# Reading a nanobody interface with CutA

The target was the divalent-cation tolerance protein CutA from Candidatus Poseidoniales, and the binder was a 118-residue nanobody. All structures and binding effects described here were inferred by computation, and none was observed in an experiment.

Target sequence: MSITSIEDFMSSPLFMPEQLLIILTTLPSEWDEYRVGSFAQLLLESGAACIEYSPVQSVYRWEGQVTSSKEWKLEIKSSFSCKKRLLDVLSLHHPYDVPQLVYLSAETSELYATWASQDLPKDAGE

Starting nanobody: QVQLVESGGGLVQAGGSLRLSCVVSGSDAFNRKTGWYRQAPGKQRELVAAITRAGSPNYVDSVKGRFTISKDNAKKTVYLQMNSLKPEDTADYFCNLKESRRSADGVWGQGTQVTVSS

The site on the target included a helix carrying S91, L92 and H93, the following loop from H94 to V98, strand residues S58, Y60, W62 and E71, and a loop bearing E30. The nanobody's CDR1 lay against the H94–V98 loop, CDR2 met that loop and the helix, and CDR3 reached across the loop to the strands.

Residues are numbered sequentially along each chain, with no antibody numbering scheme. Every mutation was made in the nanobody, and each mutant was compared with its parent, the best design up to that point.

## 1. R102→F

In CDR3, R102 rested against the target's W62. Replacing it with phenylalanine was predicted to diminish binding, so the starting design remained the parent.

The ring settled against the target's Y60 and T67, while the binder's S100 lost W62 and its R101 stopped packing on the target's E71. A rigid ring may have suited this stretch of the loop less well than a flexible, charged chain.

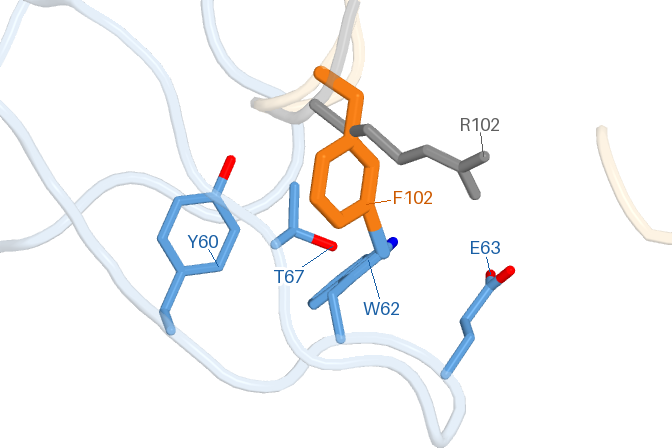
R102→F near the target's Y60, W62, E63 and T67, with the old side chain gray, the new one orange and target residues blue. Here and below, any dashes link polar atoms that lie close in one sampled model; the text counts only contacts that most of the models share.

## 2. A104→D

A104, also in CDR3, only grazed the target's E30. With aspartate there, computed binding stayed about level, and the mutation was not kept.

D104 found no lasting partner, and the binder's R101 no longer packed against the target's E71. The new acid probably stayed far enough from E30 to avoid much repulsion.

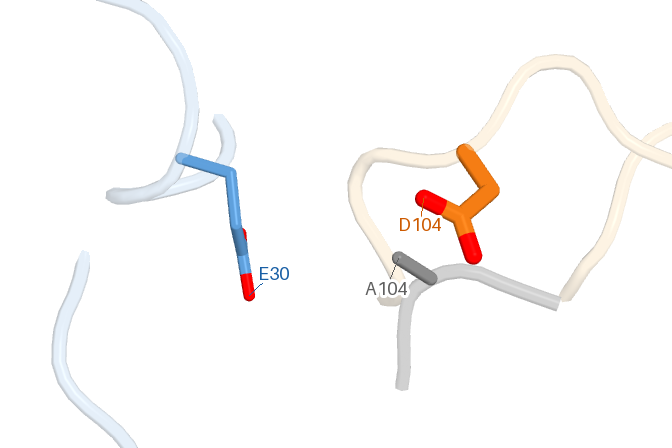
A104→D beside the target's E30.

## 3. R101→Q

R101 was a well-connected CDR3 residue: it hydrogen-bonded to the target's S58, lay against Y60, E71 and Y96, and formed a salt bridge with E71. The glutamine mutant was expected to be a stronger binder and became the parent.

Q101 packed on the target's W62, and the neighboring R102 took over Y60 and the E71 salt bridge. The binder's K98 gained the target's Y96, while its E99 lost a backbone hydrogen bond to the target's D97. The loop may have sat more comfortably with R102 serving E71, a reminder that a mutation can reassign its neighbors' roles.

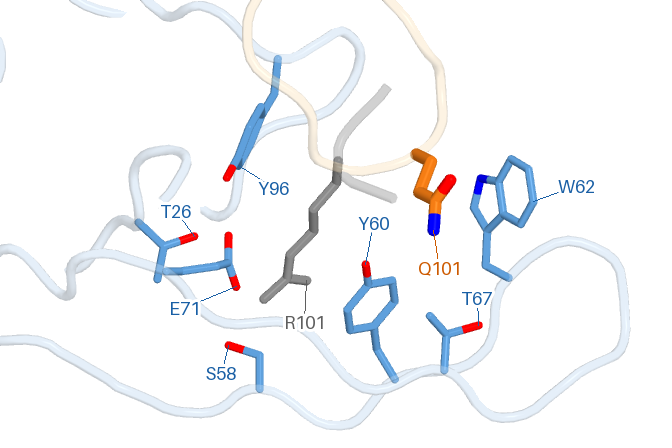
R101→Q among the target's S58, Y60, W62, E71 and Y96.

## 4. A104→V

In the new parent, A104 nestled against the target's P28 and E30. Valine made the modelled interaction weaker and was discarded.

V104 kept P28 but traded E30 for W31. Elsewhere, the binder's K33 lost a hydrogen bond to the target's L92 backbone, and its K98 left the target's Y96. The branched side chain may have been an awkward fit where a methyl group had sufficed.

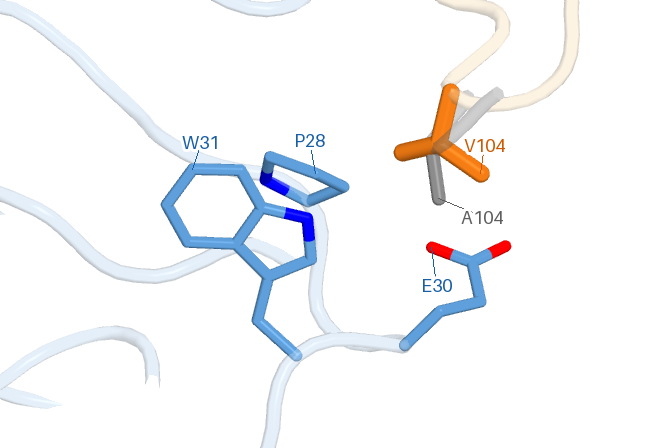
A104→V with the target's P28, E30 and W31.

## 5. R102→W

R102 now lay on the target's Y60 and Y96 and paired with E71. Computed binding went down when it became tryptophan, and the parent stood.

The indole packed on Y60 and W62, the salt bridge vanished, and the pose shifted. The binder's Q101 lost W62, and its E99 regained contact with the target's Y96 and D97 but came close to the like-charged E30. Both aromatic replacements at 102 had disturbed neighboring contacts, suggesting that a ring was hard to accommodate, quite apart from the lost charge.

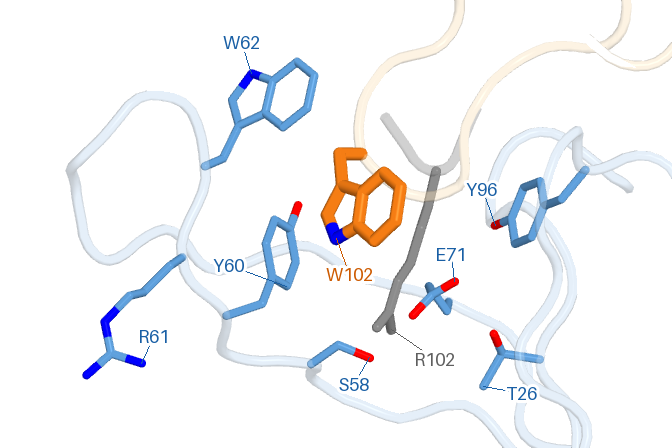
R102→W near the target's Y60, W62, E71 and Y96.

## 6. K98→N

K98 of CDR3 ran along the target's P95, Y96 and D97. The asparagine mutant was expected to be a much weaker binder and was dropped.

It could not be placed on the target with confidence, so its contacts offered no explanation. One possibility is that a short, polar amide was a poor substitute for the hydrocarbon portion of lysine.

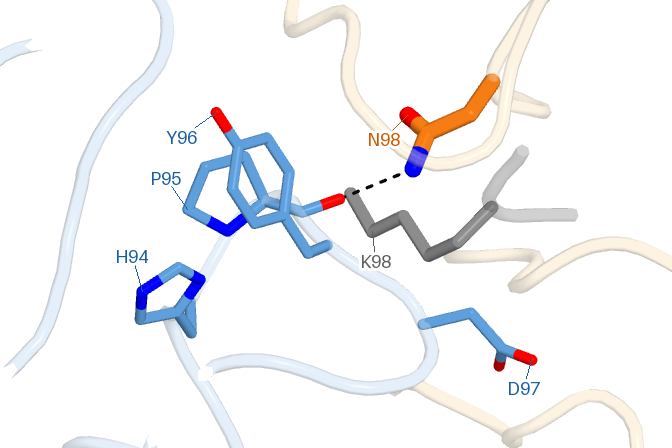
K98→N at the target's H94, P95, Y96 and D97.

## 7. N58→Y

In the parent, N58 of CDR2 touched only the target's L92. Tyrosine was predicted to boost binding, and this mutant became the parent, carrying Q101 with it.

Y58 spread across the target's D88, S91 and L92. Because these residues share one face of the helix, the broad ring probably covered surface that asparagine was too small to reach.

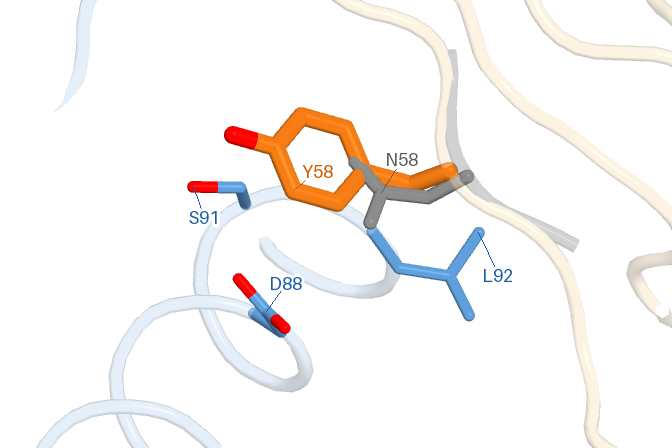
N58→Y against the target's D88, S91 and L92.

## 8. A50→P

A50, in CDR2, also packed against the target's L92. With proline in its place the modelled interaction got weaker, so alanine stayed.

P50 still touched L92. The binder's K33 lost its hydrogen bond to that residue and packed on the target's D97, the binder's R53 gained the target's V98, and the binder's D105 approached the like-charged E30. Proline restricts the backbone and lacks an amide hydrogen, so it may have strained the local structure.

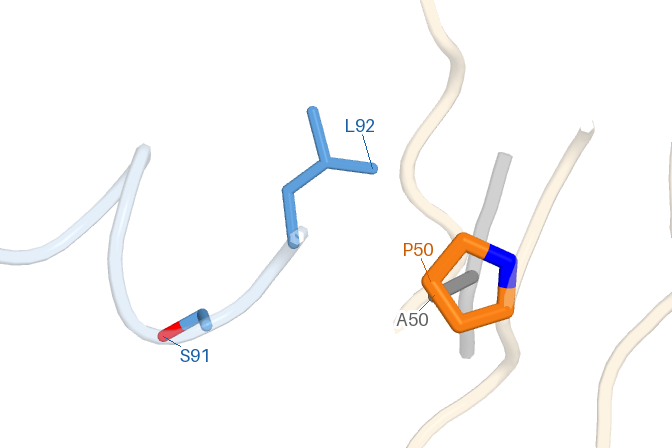
A50→P beside the target's S91 and L92.

## 9. Y59→M

Y59 of CDR2 made only glancing contact with the target's L92. Changing it to methionine left computed binding essentially unchanged, and the parent was retained.

M59 brushed L92 just as lightly. Although next to Y58 in sequence, this side chain apparently contributed little to the interface.

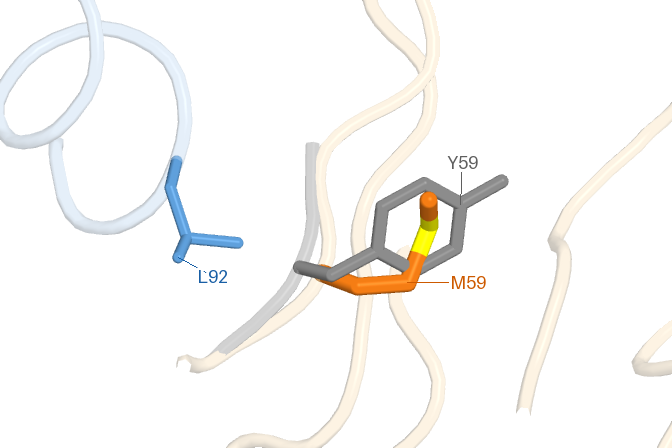
Y59→M near the target's L92.

## 10. A50→V

A50, lying against the target's L92, was next changed to valine. The mutant was expected to bind about as well as the parent and was not adopted.

V50 preserved the contact. As with proline, the binder's K33 lost its hydrogen bond to L92 and packed on the target's D97. That rearrangement alone was therefore unlikely to explain the proline result, and there seemed to be room for a slightly larger side chain.

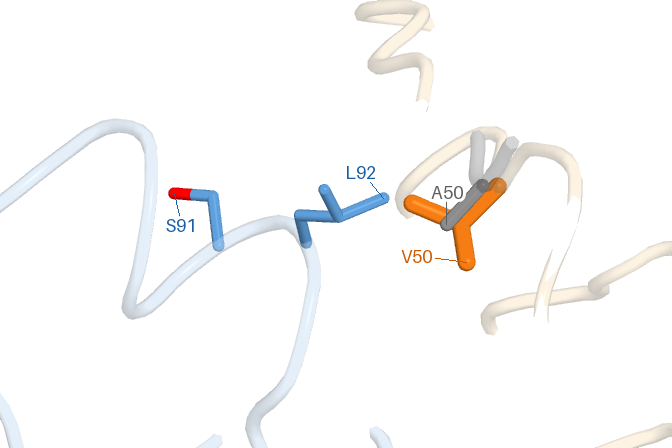
A50→V next to the target's S91 and L92.

## 11. K33→N

The side chain of K33, in CDR1, hydrogen-bonded to the backbone of the target's S91, L92 and H94, while its own backbone bonded to D97. Asparagine was predicted to diminish binding sharply and was rejected.

No reliable pose emerged. Backbone carbonyls at the end of a helix often welcome a positive group, and asparagine probably lacked both the reach and the charge to serve them.

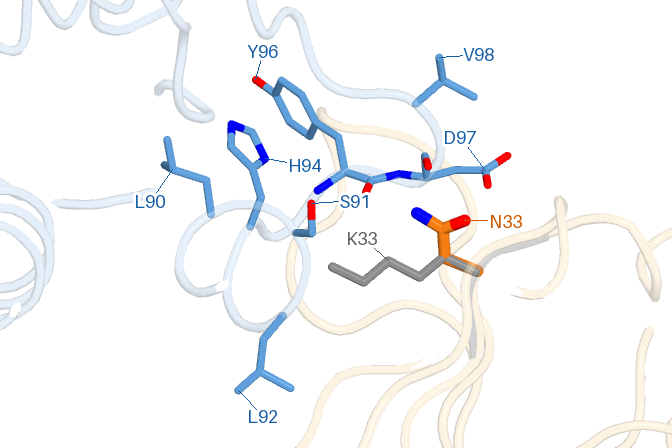
K33→N laid onto the parent's pose, near the target's S91, L92, H94 and D97.

## 12. K33→W

The same lysine, with its bonds to the target's S91, L92, H94 and D97, was changed to tryptophan. Computed binding went down steeply, and K33 was kept.

Again the placement was too uncertain to interpret. Size was apparently not enough: a flat, neutral indole cannot donate hydrogen bonds in several directions as an ammonium group can.

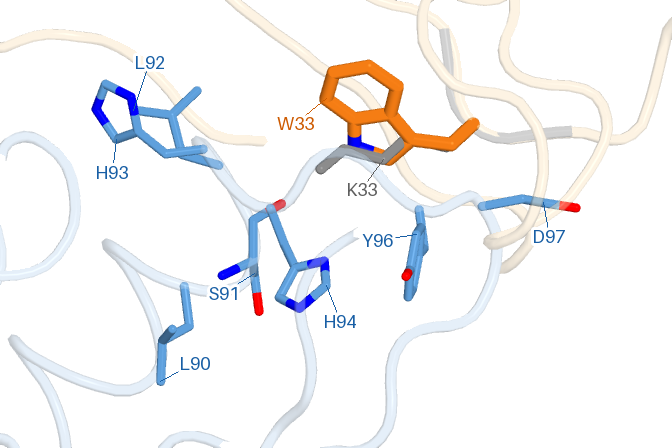
K33→W laid onto the parent's pose, with the target's L90–H94, Y96 and D97.

## 13. S103→P

S103 of CDR3 skimmed the target's P28, E30, P95 and Y96. The modelled interaction got far weaker with proline, which was not carried forward.

P103 packed on P28 and E30. The binder's K33 and E99 gained contacts with the target's D97, but its K98 left P95 and Y96, and its R102 also left Y96. Proline may have forced CDR3 into a less suitable shape; even a residue with little direct contact can help position a loop.

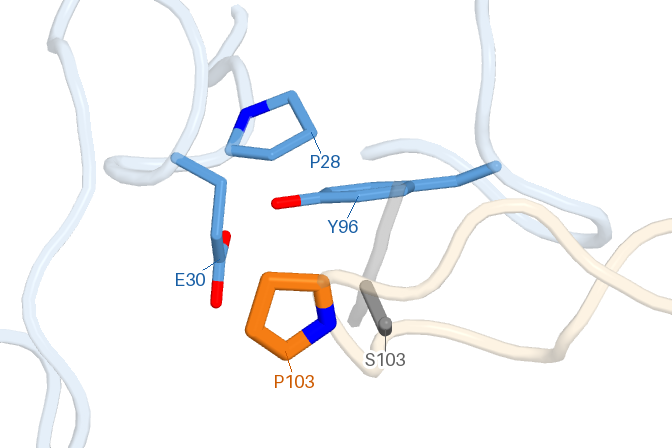
S103→P among the target's P28, E30 and Y96.

## 14. S103→D

S103, at the fringe of the target's P28, E30, P95 and Y96, was then changed to aspartate. This mutant was expected to be a weaker binder and was set aside.

D103 sat close to the target's E30, making charge repulsion a likely cause. The binder's A104 moved from E30 to P95, and its K98 lost the target's Y96. Together, the mutants at 103 suggested a preference for something small, neutral and flexible.

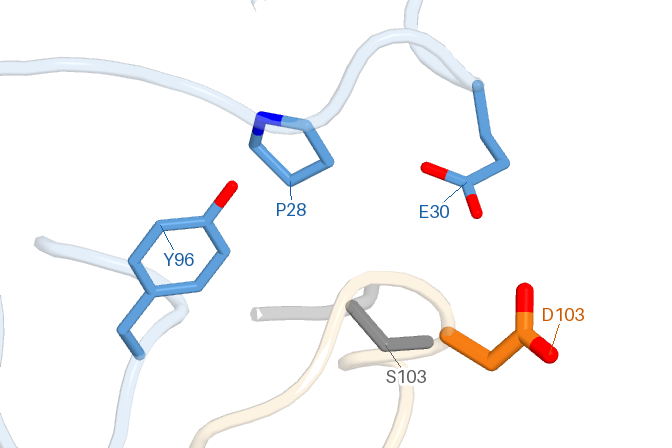
D103, from the S103→D mutation, near the target's P28, E30 and Y96.

## 15. R53→G

R53 of CDR2 formed a salt bridge with the target's D97. Glycine was predicted to diminish binding greatly, so the arginine remained.

G53 held no persistent contact, although the binder's K33 now packed on D97. Losing the charge pair was the simplest explanation, though the extra flexibility of glycine could also have contributed.

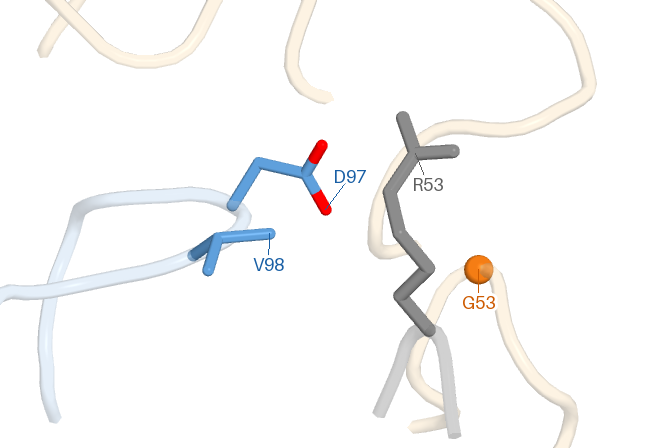
R53→G beside the target's D97 and V98.

## 16. K98→Y

The binder's K98, stretched along the target's P95, Y96 and D97, was replaced with tyrosine. Computed binding hardly moved, and the parent stayed in place.

Y98 covered the same residues, and the binder's E99 regained its backbone hydrogen bond to D97. A positive charge thus seemed unnecessary here, with the ring standing in for the lysine's hydrocarbon chain.

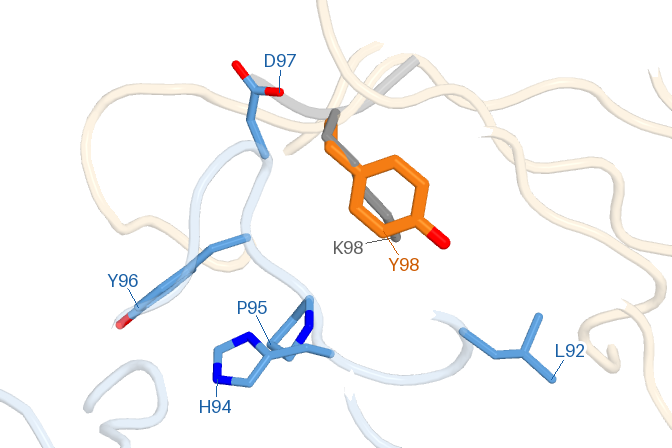
K98→Y along the target's H94, P95, Y96 and D97.

## 17. K33→E

Glutamate was substituted for K33, the hydrogen-bonding partner of the target's S91, L92, H94 and D97. The mutant was expected to be a far weaker binder and was not kept.

It yielded no trustworthy pose. A carboxylate cannot donate hydrogen bonds to carbonyls and would probably be repelled by nearby D97. Every replacement tried at 33 had removed the ammonium group, pointing to it as the important feature.

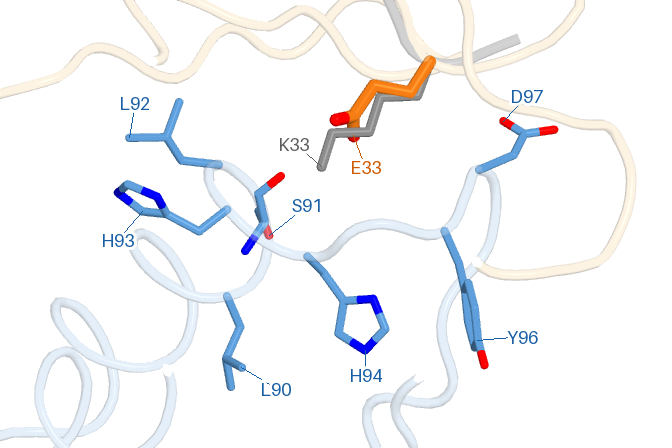
K33→E laid onto the parent's pose, near the target's S91, L92, H94 and D97.

## 18. K98→V

The binder's K98 was changed to valine at its place against the target's P95, Y96 and D97. The modelled interaction was about as strong as before, and lysine was retained.

V98 of the binder touched only D97, so packing on P95 and Y96 appeared dispensable from this position. Lysine, tyrosine and valine all offer more nonpolar surface than asparagine, which may explain the pattern, though the contacts did not establish it.

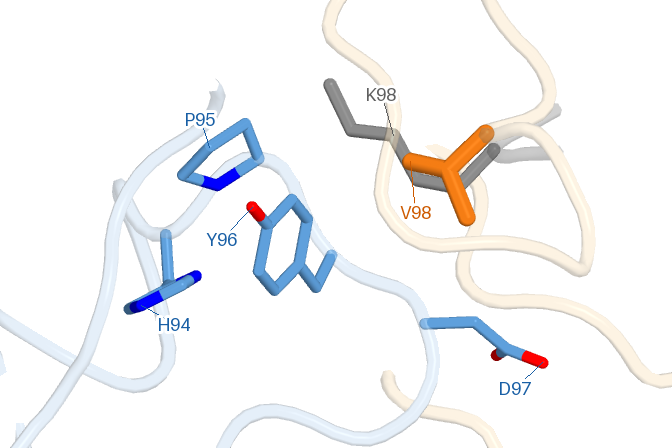
K98→V with the target's H94, P95, Y96 and D97.

## What the predictions favored

The best design was mutant 7, combining R101→Q and N58→Y. It was expected to be a much stronger binder than the starting nanobody, with moderate confidence in the modelled interface.

Final nanobody: QVQLVESGGGLVQAGGSLRLSCVVSGSDAFNRKTGWYRQAPGKQRELVAAITRAGSPYYVDSVKGRFTISKDNAKKTVYLQMNSLKPEDTADYFCNLKESQRSADGVWGQGTQVTVSS

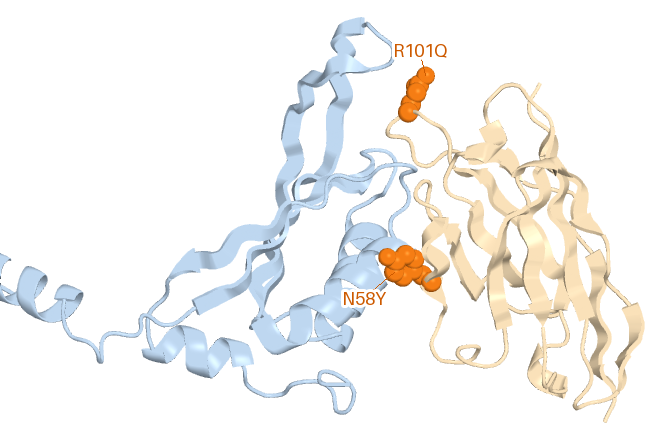
The final complex, with the target pale blue, the binder pale orange and the side chains that differ from the start as orange spheres.

The predictions favored positive groups around the target's helix end and following loop: lysine at binder position 33 for the backbone of S91, L92 and H94, and arginine at 53 for D97. On the helix face, they preferred a broad tyrosine at 58, with alanine or valine at 50. In CDR3, they favored glutamine at 101 against the target's W62, arginine at 102 reaching Y60, Y96 and E71, and small serine and alanine at 103 and 104. Position 98 accepted varied side chains with some nonpolar surface, and 59 tolerated methionine.

The changes to avoid, by these predictions, were loss of K33 or R53, asparagine at 98, proline at 50 or 103, aromatic rings at 102, valine at 104, and an acid at 103 facing the target's E30.